Designing a minibinder against a Roadblock/LAMTOR2 domain protein

The target is a Roadblock/LAMTOR2 domain-containing protein from Bacteria division TA06.

Target sequence: MNGGERGPVDYESRLRDAVERVPGAIAASLVGLDGIPLAGHNIEASYEPAVADAELATILSWVARTATSLDIGGLREFMFVADNVTLVARMVGREFFVSIALKSPTVNLGIARVETSRIVSQFEQSLLAG

Starting minibinder: EEFTIAVFQLKNGEFAVFAYSEDNGFAVLAKVKNLEELFEAATRVVEEVVRKSGISPEEALQQVQSSNVDDLSKEEKEVLEELLEEVEESQ

Predicted structure:
């Protein structure tokens, strides 16, 4: 039995590793700014990454468009720190982002930011191969 | 030329929104009541950063601490402090 591999194994594998390495992390996703997920890993049954990632995509798209209109550069990182969940998102190029969700309140934001940056660098290299 | 946005949920249920850009410094956009308003606030943060560049990192931190935010967690404060230090080091 070949197992249930879906989409690029490398992306999902890297997201799973990030969830395992960051204390408190419950999910990680690679998502387009249009809200379409490309890969993901979620270990918390009550958490719905698609809902959170869609809201992130909306915010990031609007901020990125405004920054372009003002010619001030681009959005790099977005963090949302709430009572029950913390989201760390980072752009991958101009059209994708990685998000990591963590349980609050004891959240390891520094570690999460470092891991998100590492994953983005890996994914950028893969995407820039074109 | 790249910037970061951080949003912290306050104990009263509102959200405080921050932005940082190396060229324009910090802006504290204000509090918003819910996630729909967060969308509008986040897009306005870019405009405020351009208009209000020059606010010091200490002023930005104090605005958060003096507005209805009694208890940012230790981790939340550390993230904000890291962002403030990045501004000081880049200026």
């Amino acid at each position: 039995m070949n197992g249930g591999e879906r989409g690029p194994v490398d992306y999902e594998s890297r997201l799973r590793d990030a969830v395992e390495r960051v204390p408190g992390a419950i999910a990680a996703s690679l998502v387009g700014l249009d809200g379409i997920p490309l890969a993901g890993h979620n270990i918390e049954a009550s958490y719905e990454p698609a809902v959170a990632d869609a809201e992130l995509a909306t915010i990031l798209s609007w901020v990125a468009r405004t920054a372009t209109s003002l010619d001030i550069g681009g959005l790099r990182e977005f963090m949302f720190v709430a009572d029950n969940v913390t989201l760390v998102a980072r752009m991958v190029g101009r059209e994708f982002f990685v998000s990591i969700a963590l349980k609050s309140p004891t959240v390891n934001l520094g570690i999460a930011r470092v891991e998100t940056s590492r994953i983005v660098s890996q994914f950028e290299q893969s995407l820039l191969a074109g | 030329e790249e910037f970061t946005i951080a949003v912290f949920q306050l104990k009263n249920g509102e959200f405080a929104v921050f932005a940082y850009s190396e060229d324009n410094g910090f802006a504290v956009l204000a509090k918003v009541k819910n996630l729909e308003e967060l969308f509008e606030a986040a897009t306005r943060v870019v405009e405020e950063v351009v208009r209000k560049s020059g606010i010091s990192p200490e002023e930005a931190l104090q605005q958060v601490q003096s507005s209805n935010v009694d208890d940012l967690s230790k981790e939340e404060k550390e993230v904000l402090e890291e962002l403030l230090e990045e501004v000081e080091e880049s200026q």

Every structure here, and every gain, loss or tie, was computed rather than measured.

The first mutant changed binder glutamate 1 to histidine and glutamate 2 to alanine. Glu1 had touched target Ile72 and Gly74, and Glu2 had formed a salt bridge with target Arg76. The pair was predicted to be harmless, and the starting design remained the reference. His1 kept the backbone hydrogen bond to Gly74 and Ala2 still touched Arg76, so the salt bridge seemed dispensable.

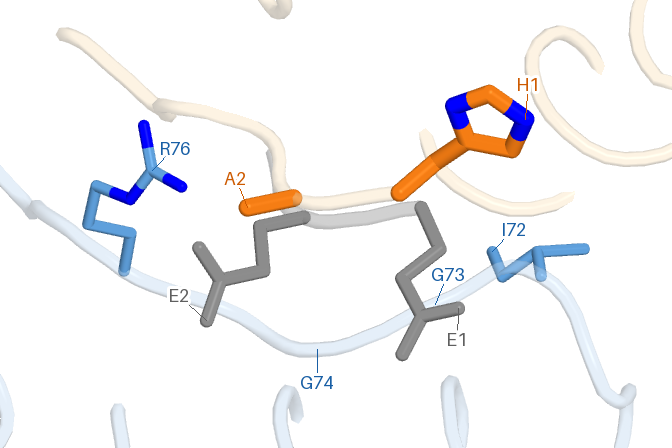
Glutamate 1 to histidine and glutamate 2 to alanine near target Ile72, Gly74 and Arg76, with old side chains gray, new ones orange and the target blue. Throughout, dashed lines are the polar contacts of just the one model drawn; the description keeps to bonds found in a majority of the models.

Next came phenylalanine 3 to methionine, glutamate 82 to leucine and leucine 83 to arginine. Phe3 had nestled against target Val63, Ala67, Gly74 and Leu75, Leu83 had met target Met79, and Glu82 had no stable partner. Computed binding went down. No reliable complex emerged, possibly because both hydrophobic contacts were disturbed.

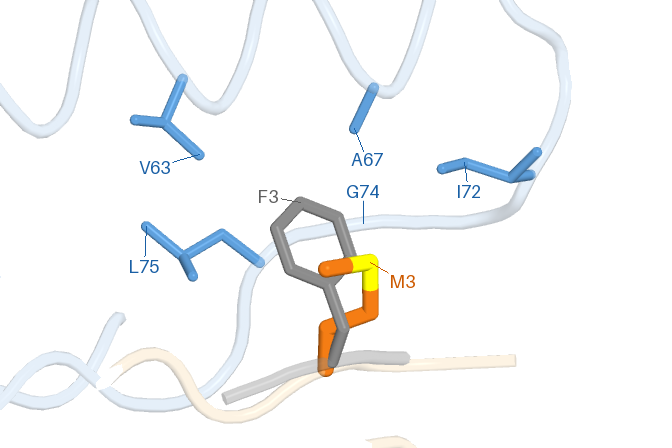
Phenylalanine 3 to methionine beside target Val63, Ala67 and Leu75.

Another mutant combined phenylalanine 3 to arginine, alanine 6 to methionine and glutamate 76 to glutamine. Ala6 had rested on target Met79, while Glu76 grazed target Val81. The modelled interface deteriorated sharply, leaving the binder's position uncertain. A charge in Phe3's nonpolar site is a plausible cause.

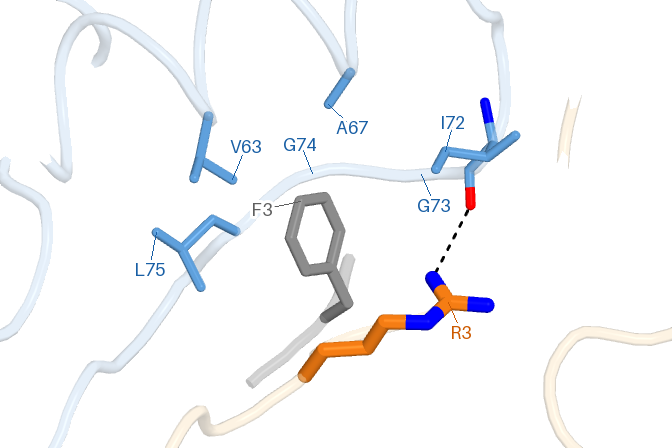
Phenylalanine 3 to arginine near target Val63, Ala67, Ile72 and Leu75.

Phenylalanine 39 to leucine, glutamate 47 to aspartate and valine 79 to leucine followed. Phe39 had covered target Thr58, Ile59 and Trp62, Glu47 had touched target Leu70, and Val79 target Leu109. Computed binding held steady. Leu39 lost Trp62 and Asp47 hardly reached Leu70, but Leu79 kept its partner, suggesting some tolerance for conservative replacements.

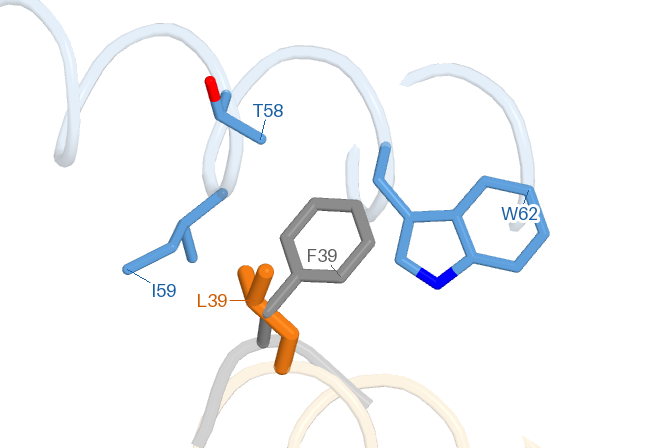
Phenylalanine 39 to leucine opposite target Thr58, Ile59 and Trp62.

Glutamine 9 to leucine was tried with alanine 42 to glutamine and glutamate 86 to phenylalanine. Gln9 had hydrogen-bonded to the target backbone at Val81 and Asp83, Ala42 had brushed target Val63, and Glu86 had paired with target Arg113. This mutant was inferior by the score and could not be placed reliably. Removing the polar side chains at 9 and 86 may have contributed.

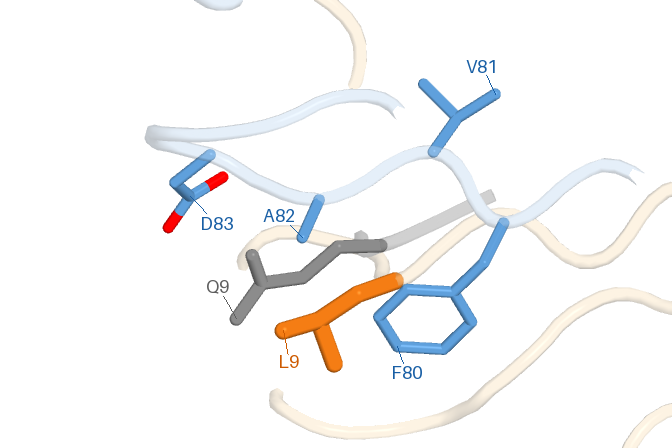
Glutamine 9 to leucine alongside target Phe80 to Asp83.

The next replacements were threonine 4 to histidine, phenylalanine 8 to leucine and threonine 43 to isoleucine. Thr4 had touched target Glu77, Phe8 target Val81, and Thr43, lightly, target Trp62 and Thr66. The modelled interface was essentially unchanged. His4 hydrogen-bonded to Glu77, Leu8 kept Val81, and Ile43 met target Val63 and Thr66, yet the added contacts brought no net benefit.

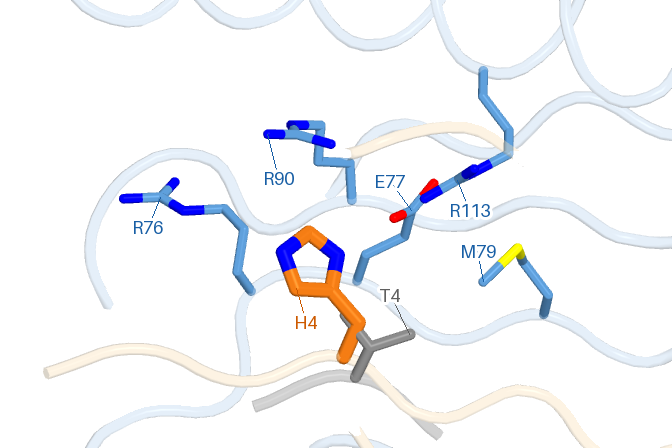
Threonine 4 to histidine near target Arg76, Glu77 and Met79.

Glutamate 2 to tyrosine was then paired with glutamate 75 to histidine. Glu2 had its salt bridge to target Arg76, whereas Glu75 only skimmed target Pro105 and Thr106. The modelled interface improved, making this the reference. Tyr2 lay against target Gly74 and Arg76, while His75 settled onto Pro105 and Thr106 and hydrogen-bonded to the latter's backbone. Either ring may have helped by covering a target loop more fully.

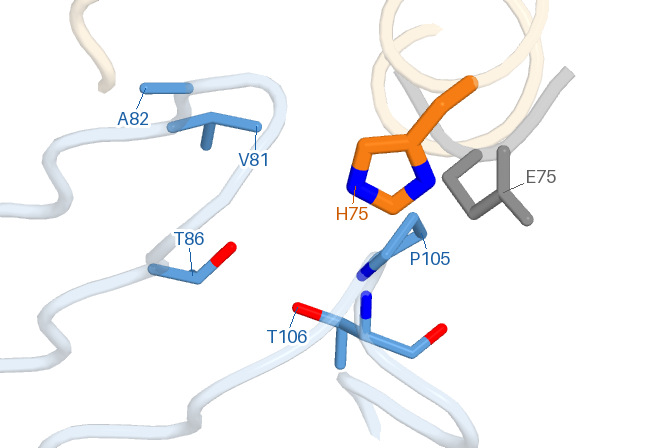
Glutamate 75 to histidine near target Thr86, Pro105 and Thr106, with the old binder superimposed on the new pose.

On that background came tyrosine 2 to threonine, phenylalanine 8 to tyrosine and glutamate 47 to phenylalanine. The old residues had touched target Gly74 and Arg76, Val81, and (faintly) Leu70, respectively. Computed binding fell steeply, with no dependable pose to explain why. Since alanine had been tolerated at position 2, losing that ring seems an incomplete explanation.

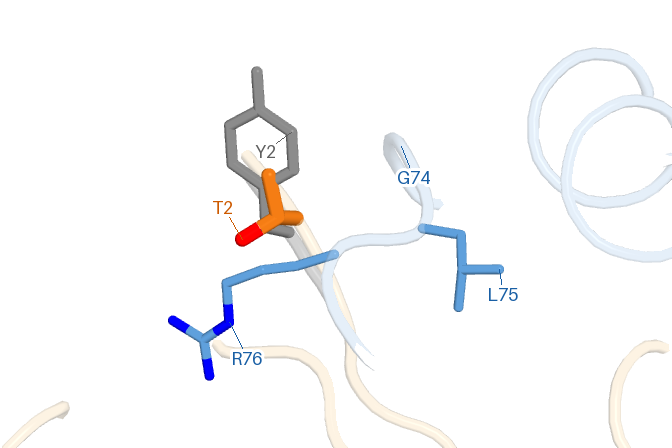
Tyrosine 2 to threonine beside target Gly74, Leu75 and Arg76.

Phenylalanine 3 to arginine returned, now with glutamate 22 to lysine and phenylalanine 39 to methionine. Phe3 had backbone bonds to target Gly74 and Arg76, Glu22 a salt bridge to Arg76, and Phe39 a contact with target Trp62. The combination was predicted to be harmful. Arg3 bonded to the backbone of target Glu77 instead, and Lys22 found no partner. Met39 still covered Trp62, so the new positive charges near Arg76 were the likelier problem.

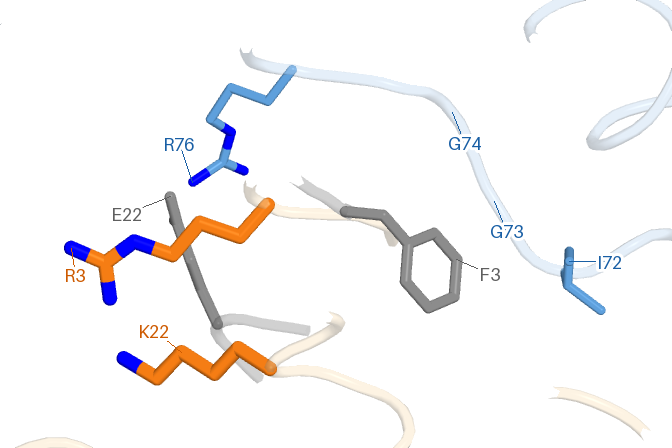
Phenylalanine 3 to arginine and glutamate 22 to lysine near target Ile72, Gly74 and Arg76.

Threonine 4 to asparagine, alanine 42 to isoleucine and valine 50 to alanine altered residues touching target Glu77, Val63 and Ile72, respectively. The mutant was superior by the score and became the reference. Asn4 added a hydrogen bond to the Glu77 backbone, Ala50 touched both Leu70 and Ile72 on the target, and Ile42 made only glancing contact. The new bond may have steadied the pairing of binder and target strands, though it was not tested alone.

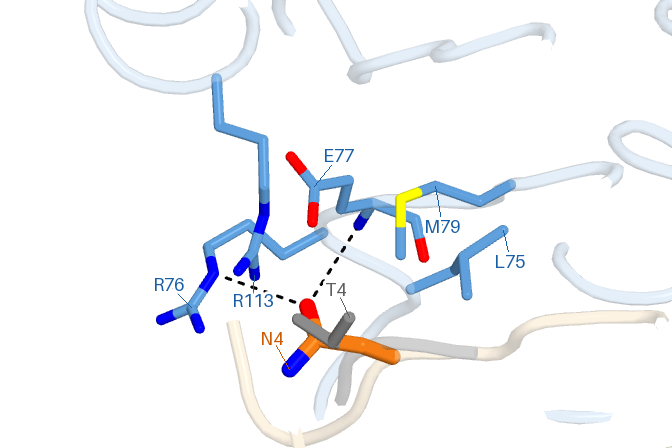
Threonine 4 to asparagine beside target Arg76, Glu77 and Met79.

Phenylalanine 3 to leucine came with phenylalanine 39 to leucine and glutamate 82 to proline. Phe3 had filled the site around target Val63, Ala67, Ile72 and Leu75, Phe39 had covered target Thr58, Ile59 and Trp62, and Glu82 had grazed target Leu109 and Gly110. Computed binding declined. Leu3 kept only its backbone bonds, Leu39 lost Thr58, and Pro82 lost contact. Leucine at 39 had been tolerated before, pointing toward the underfilled site at 3 or a proline straining the binder's helix.

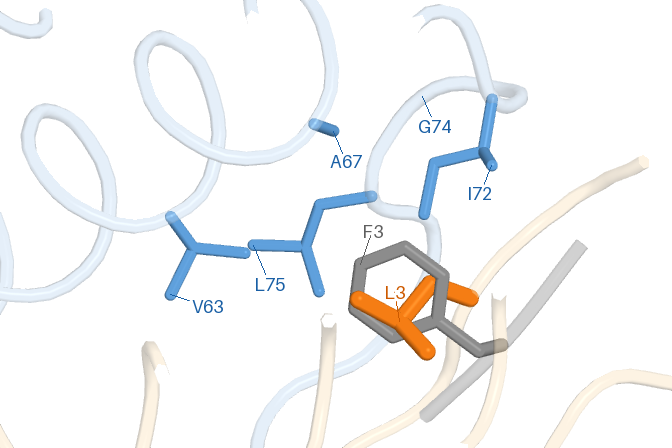
Phenylalanine 3 to leucine near target Val63, Ala67, Ile72 and Leu75.

Isoleucine 42 to asparagine and leucine 83 to aspartate followed. Ile42 had brushed target Ile59 and Val63, and Leu83 had leaned on target Met79. The modelled interface deteriorated badly. The binder shifted, Asn42 met target Trp62 and Val63, and Asp83 no longer reached the target. Both replacements put polar groups by greasy surfaces, which probably could not repay the cost of shedding water.

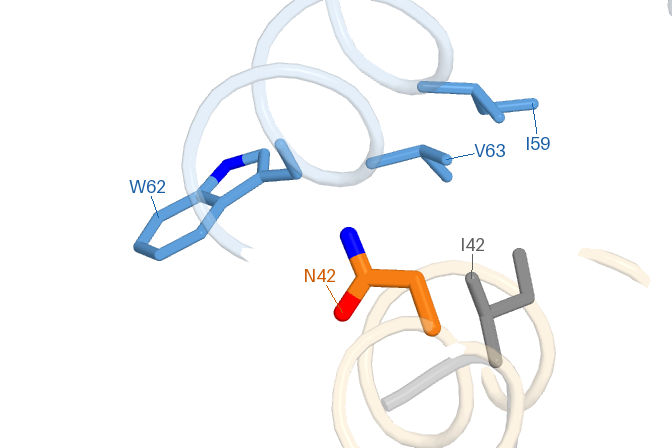
Isoleucine 42 to asparagine opposite target Ile59, Trp62 and Val63.

Valine 7 to isoleucine was combined with phenylalanine 39 to tyrosine. Val7 had sat against target Phe78 and Phe80, and Phe39 against target Thr58, Ile59 and Trp62. The result was level by the score, so the reference stood. Both kept those contacts, and Tyr39 added a hydrogen bond from its backbone to Trp62. Apparently both sites had room for a slightly larger relative.

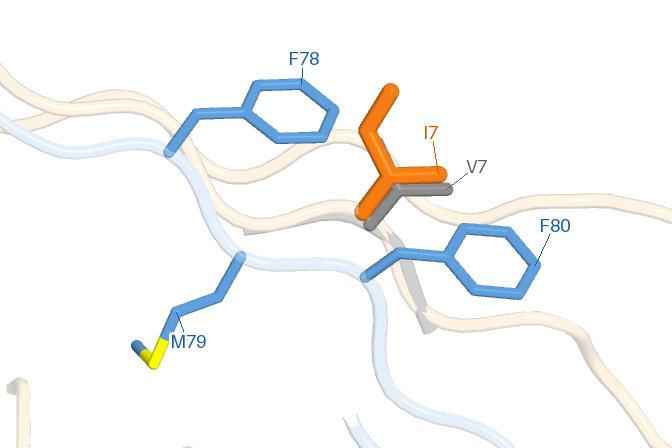
Valine 7 to isoleucine beside target Phe78, Met79 and Phe80.

Then came tyrosine 2 to glutamate, glutamine 9 to proline and histidine 75 to asparagine. Tyr2 had skimmed target Gly74, Gln9 had a backbone bond to target Val81, and His75 had touched target Pro105 and hydrogen-bonded to target Thr86. Computed binding went down. Glu2 touched target Arg76, Asn75 lost contact, and Pro9 lost the bond to Val81. Proline has no backbone NH to donate, so it probably frayed the strand pairing.

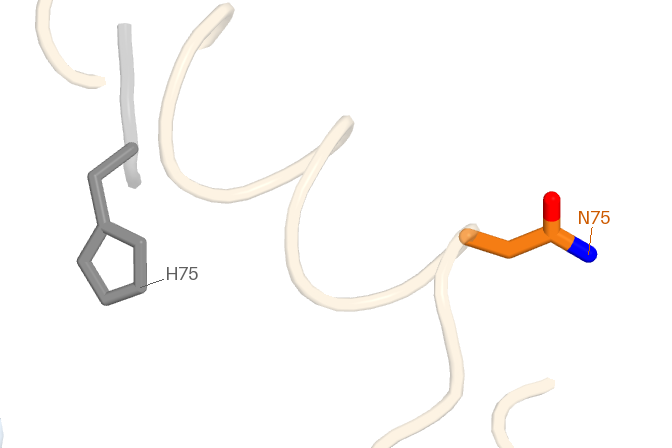
Histidine 75 to asparagine, with the old binder superimposed on the new pose and no target residue close enough to draw.

Another mutant carried glutamate 1 to tryptophan, isoleucine 5 to aspartate and glutamine 9 to leucine. Glu1 had grazed target Gly74, Ile5 was tucked against target Val63, Leu75 and Phe78, and Gln9 had touched target Phe80 and Ala82. The set was predicted to be very harmful, and no trustworthy complex formed. Burying aspartate in Ile5's hydrophobic site is the leading suspect, although Leu9 had also appeared in an earlier setback.

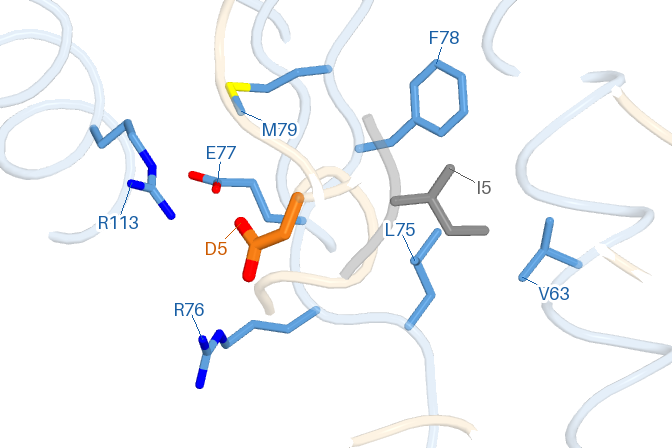
Isoleucine 5 to aspartate near target Val63, Leu75 and Phe78, with the mutant superimposed on the reference pose.

Leucine 35 to phenylalanine, phenylalanine 39 to leucine and alanine 50 to methionine all lay in the binder's first helix. Leu35 had no lasting contact, Phe39 had covered target Thr58, Ile59 and Trp62, and Ala50 had touched target Leu70 and Ile72. Computed binding went up, and this mutant took over as the reference. Phe35 reached Ile59, Leu39 held Ile59 and Trp62, and Met50 met Ile72. Given leucine's mixed history at 39, the larger side chains at 35 and 50 may have supplied the gain.

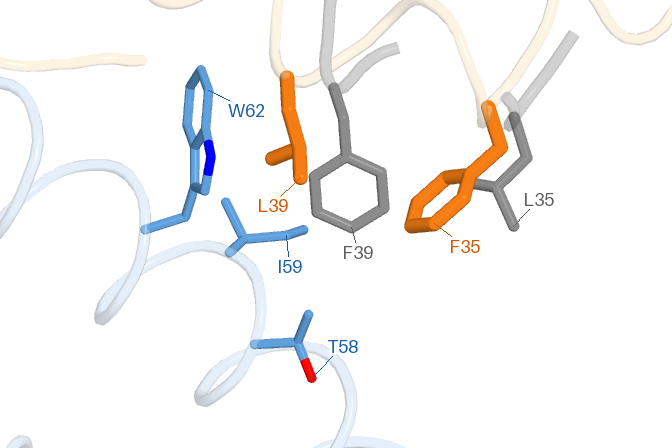
Phenylalanine 39 to leucine and leucine 35 to phenylalanine facing target Thr58, Ile59 and Trp62.

Alanine 6 to threonine was joined by glutamine 9 to alanine and aspartate 23 to glutamate. Ala6 had touched target Met79, Gln9 target Phe80, Val81 and Ala82, and Asp23 nothing consistently. These replacements were predicted to be helpful and were carried forward. Thr6 and Ala9 preserved the old contacts, while Glu23 formed a salt bridge with target Arg76. Glutamate's extra reach may account for the gain, as may threonine's preference for strands.

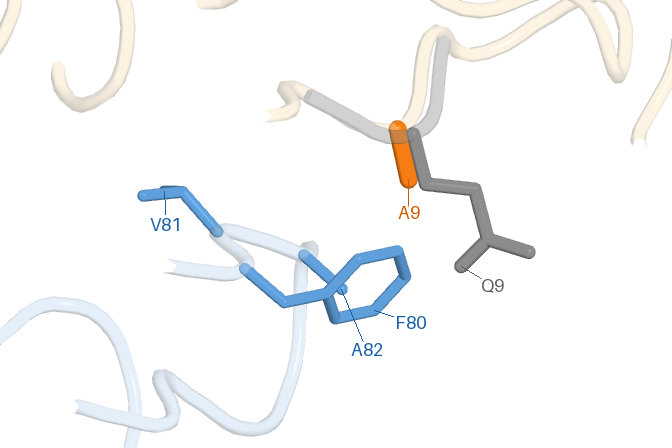
Glutamine 9 to alanine alongside target Phe80, Val81 and Ala82.

Glutamate 1 to arginine was tested with phenylalanine 35 to isoleucine and leucine 39 to lysine. Glu1 had a backbone bond to target Gly74, Phe35 had touched target Ile59, and Leu39 both Ile59 and Trp62. The mutant was far inferior by the score. Arg1 kept its bond, but Ile35 lost contact and Lys39's side chain moved toward target Thr58. Uncovering the hydrophobic Ile59 probably did much of the damage.

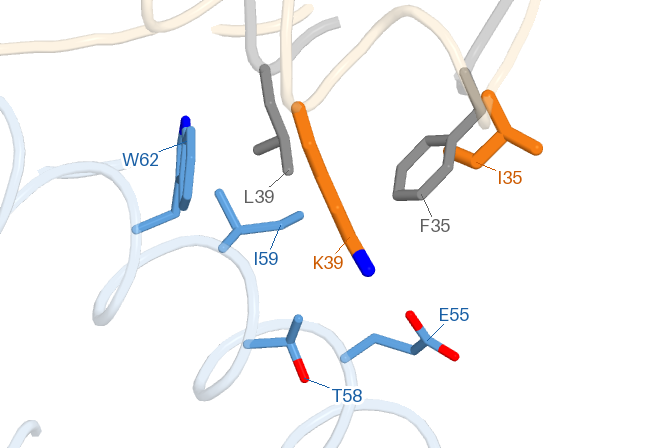
Leucine 39 to lysine and phenylalanine 35 to isoleucine near target Glu55, Thr58, Ile59 and Trp62.

The best design was therefore the reference that introduced Thr6, Ala9 and Glu23. It also inherited Tyr2, Asn4, Phe35, Leu39, Ile42, Met50 and His75, and its computed binding was far better than that of the starting design.

Final minibinder: EYFNITVFALKNGEFAVFAYSEENGFAVLAKVKNFEELLEAITRVVEEVMRKSGISPEEALQQVQSSNVDDLSKHEKEVLEELLEEVEESQ

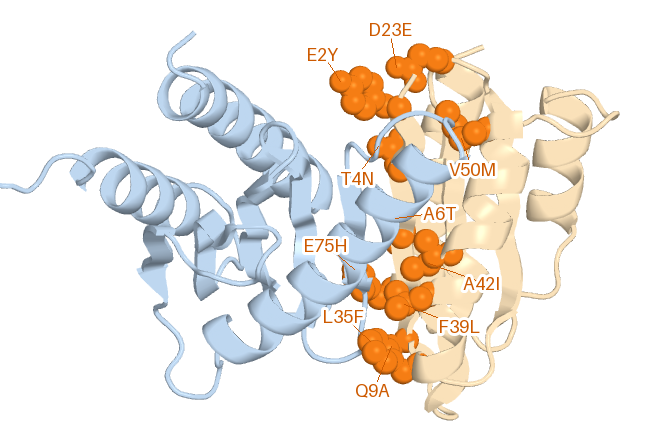
The final complex, with the target pale blue, the binder pale orange and side chains that differ from the start as orange spheres.

The predictions favor a binder whose first strand pairs, backbone to backbone, with the target from Gly74 to Val81. That strand wants phenylalanine at 3 and branched hydrophobic residues at 5 and 7, facing target Val63, Ala67, Leu75, Phe78 and Phe80. Alanine suffices at 9. The binder's first helix should cover target Ile59 and Trp62 with phenylalanine at 35 and leucine or an aromatic residue at 39, and meet target Ile72 with a nonpolar residue at 50.

Around this core, the models favor binder glutamates at 22 and 23 for target Arg76 and at 86 for target Arg113, histidine at 75 for target Pro105 and Thr106, and hydrophobic residues at 79 and 83 for target Leu109 and Met79. They argue against charges at binder positions 3, 5, 39 and 83, polar residues at 42, and proline or leucine at 9. Because replacements were always tested in groups, each of these preferences remains an inference.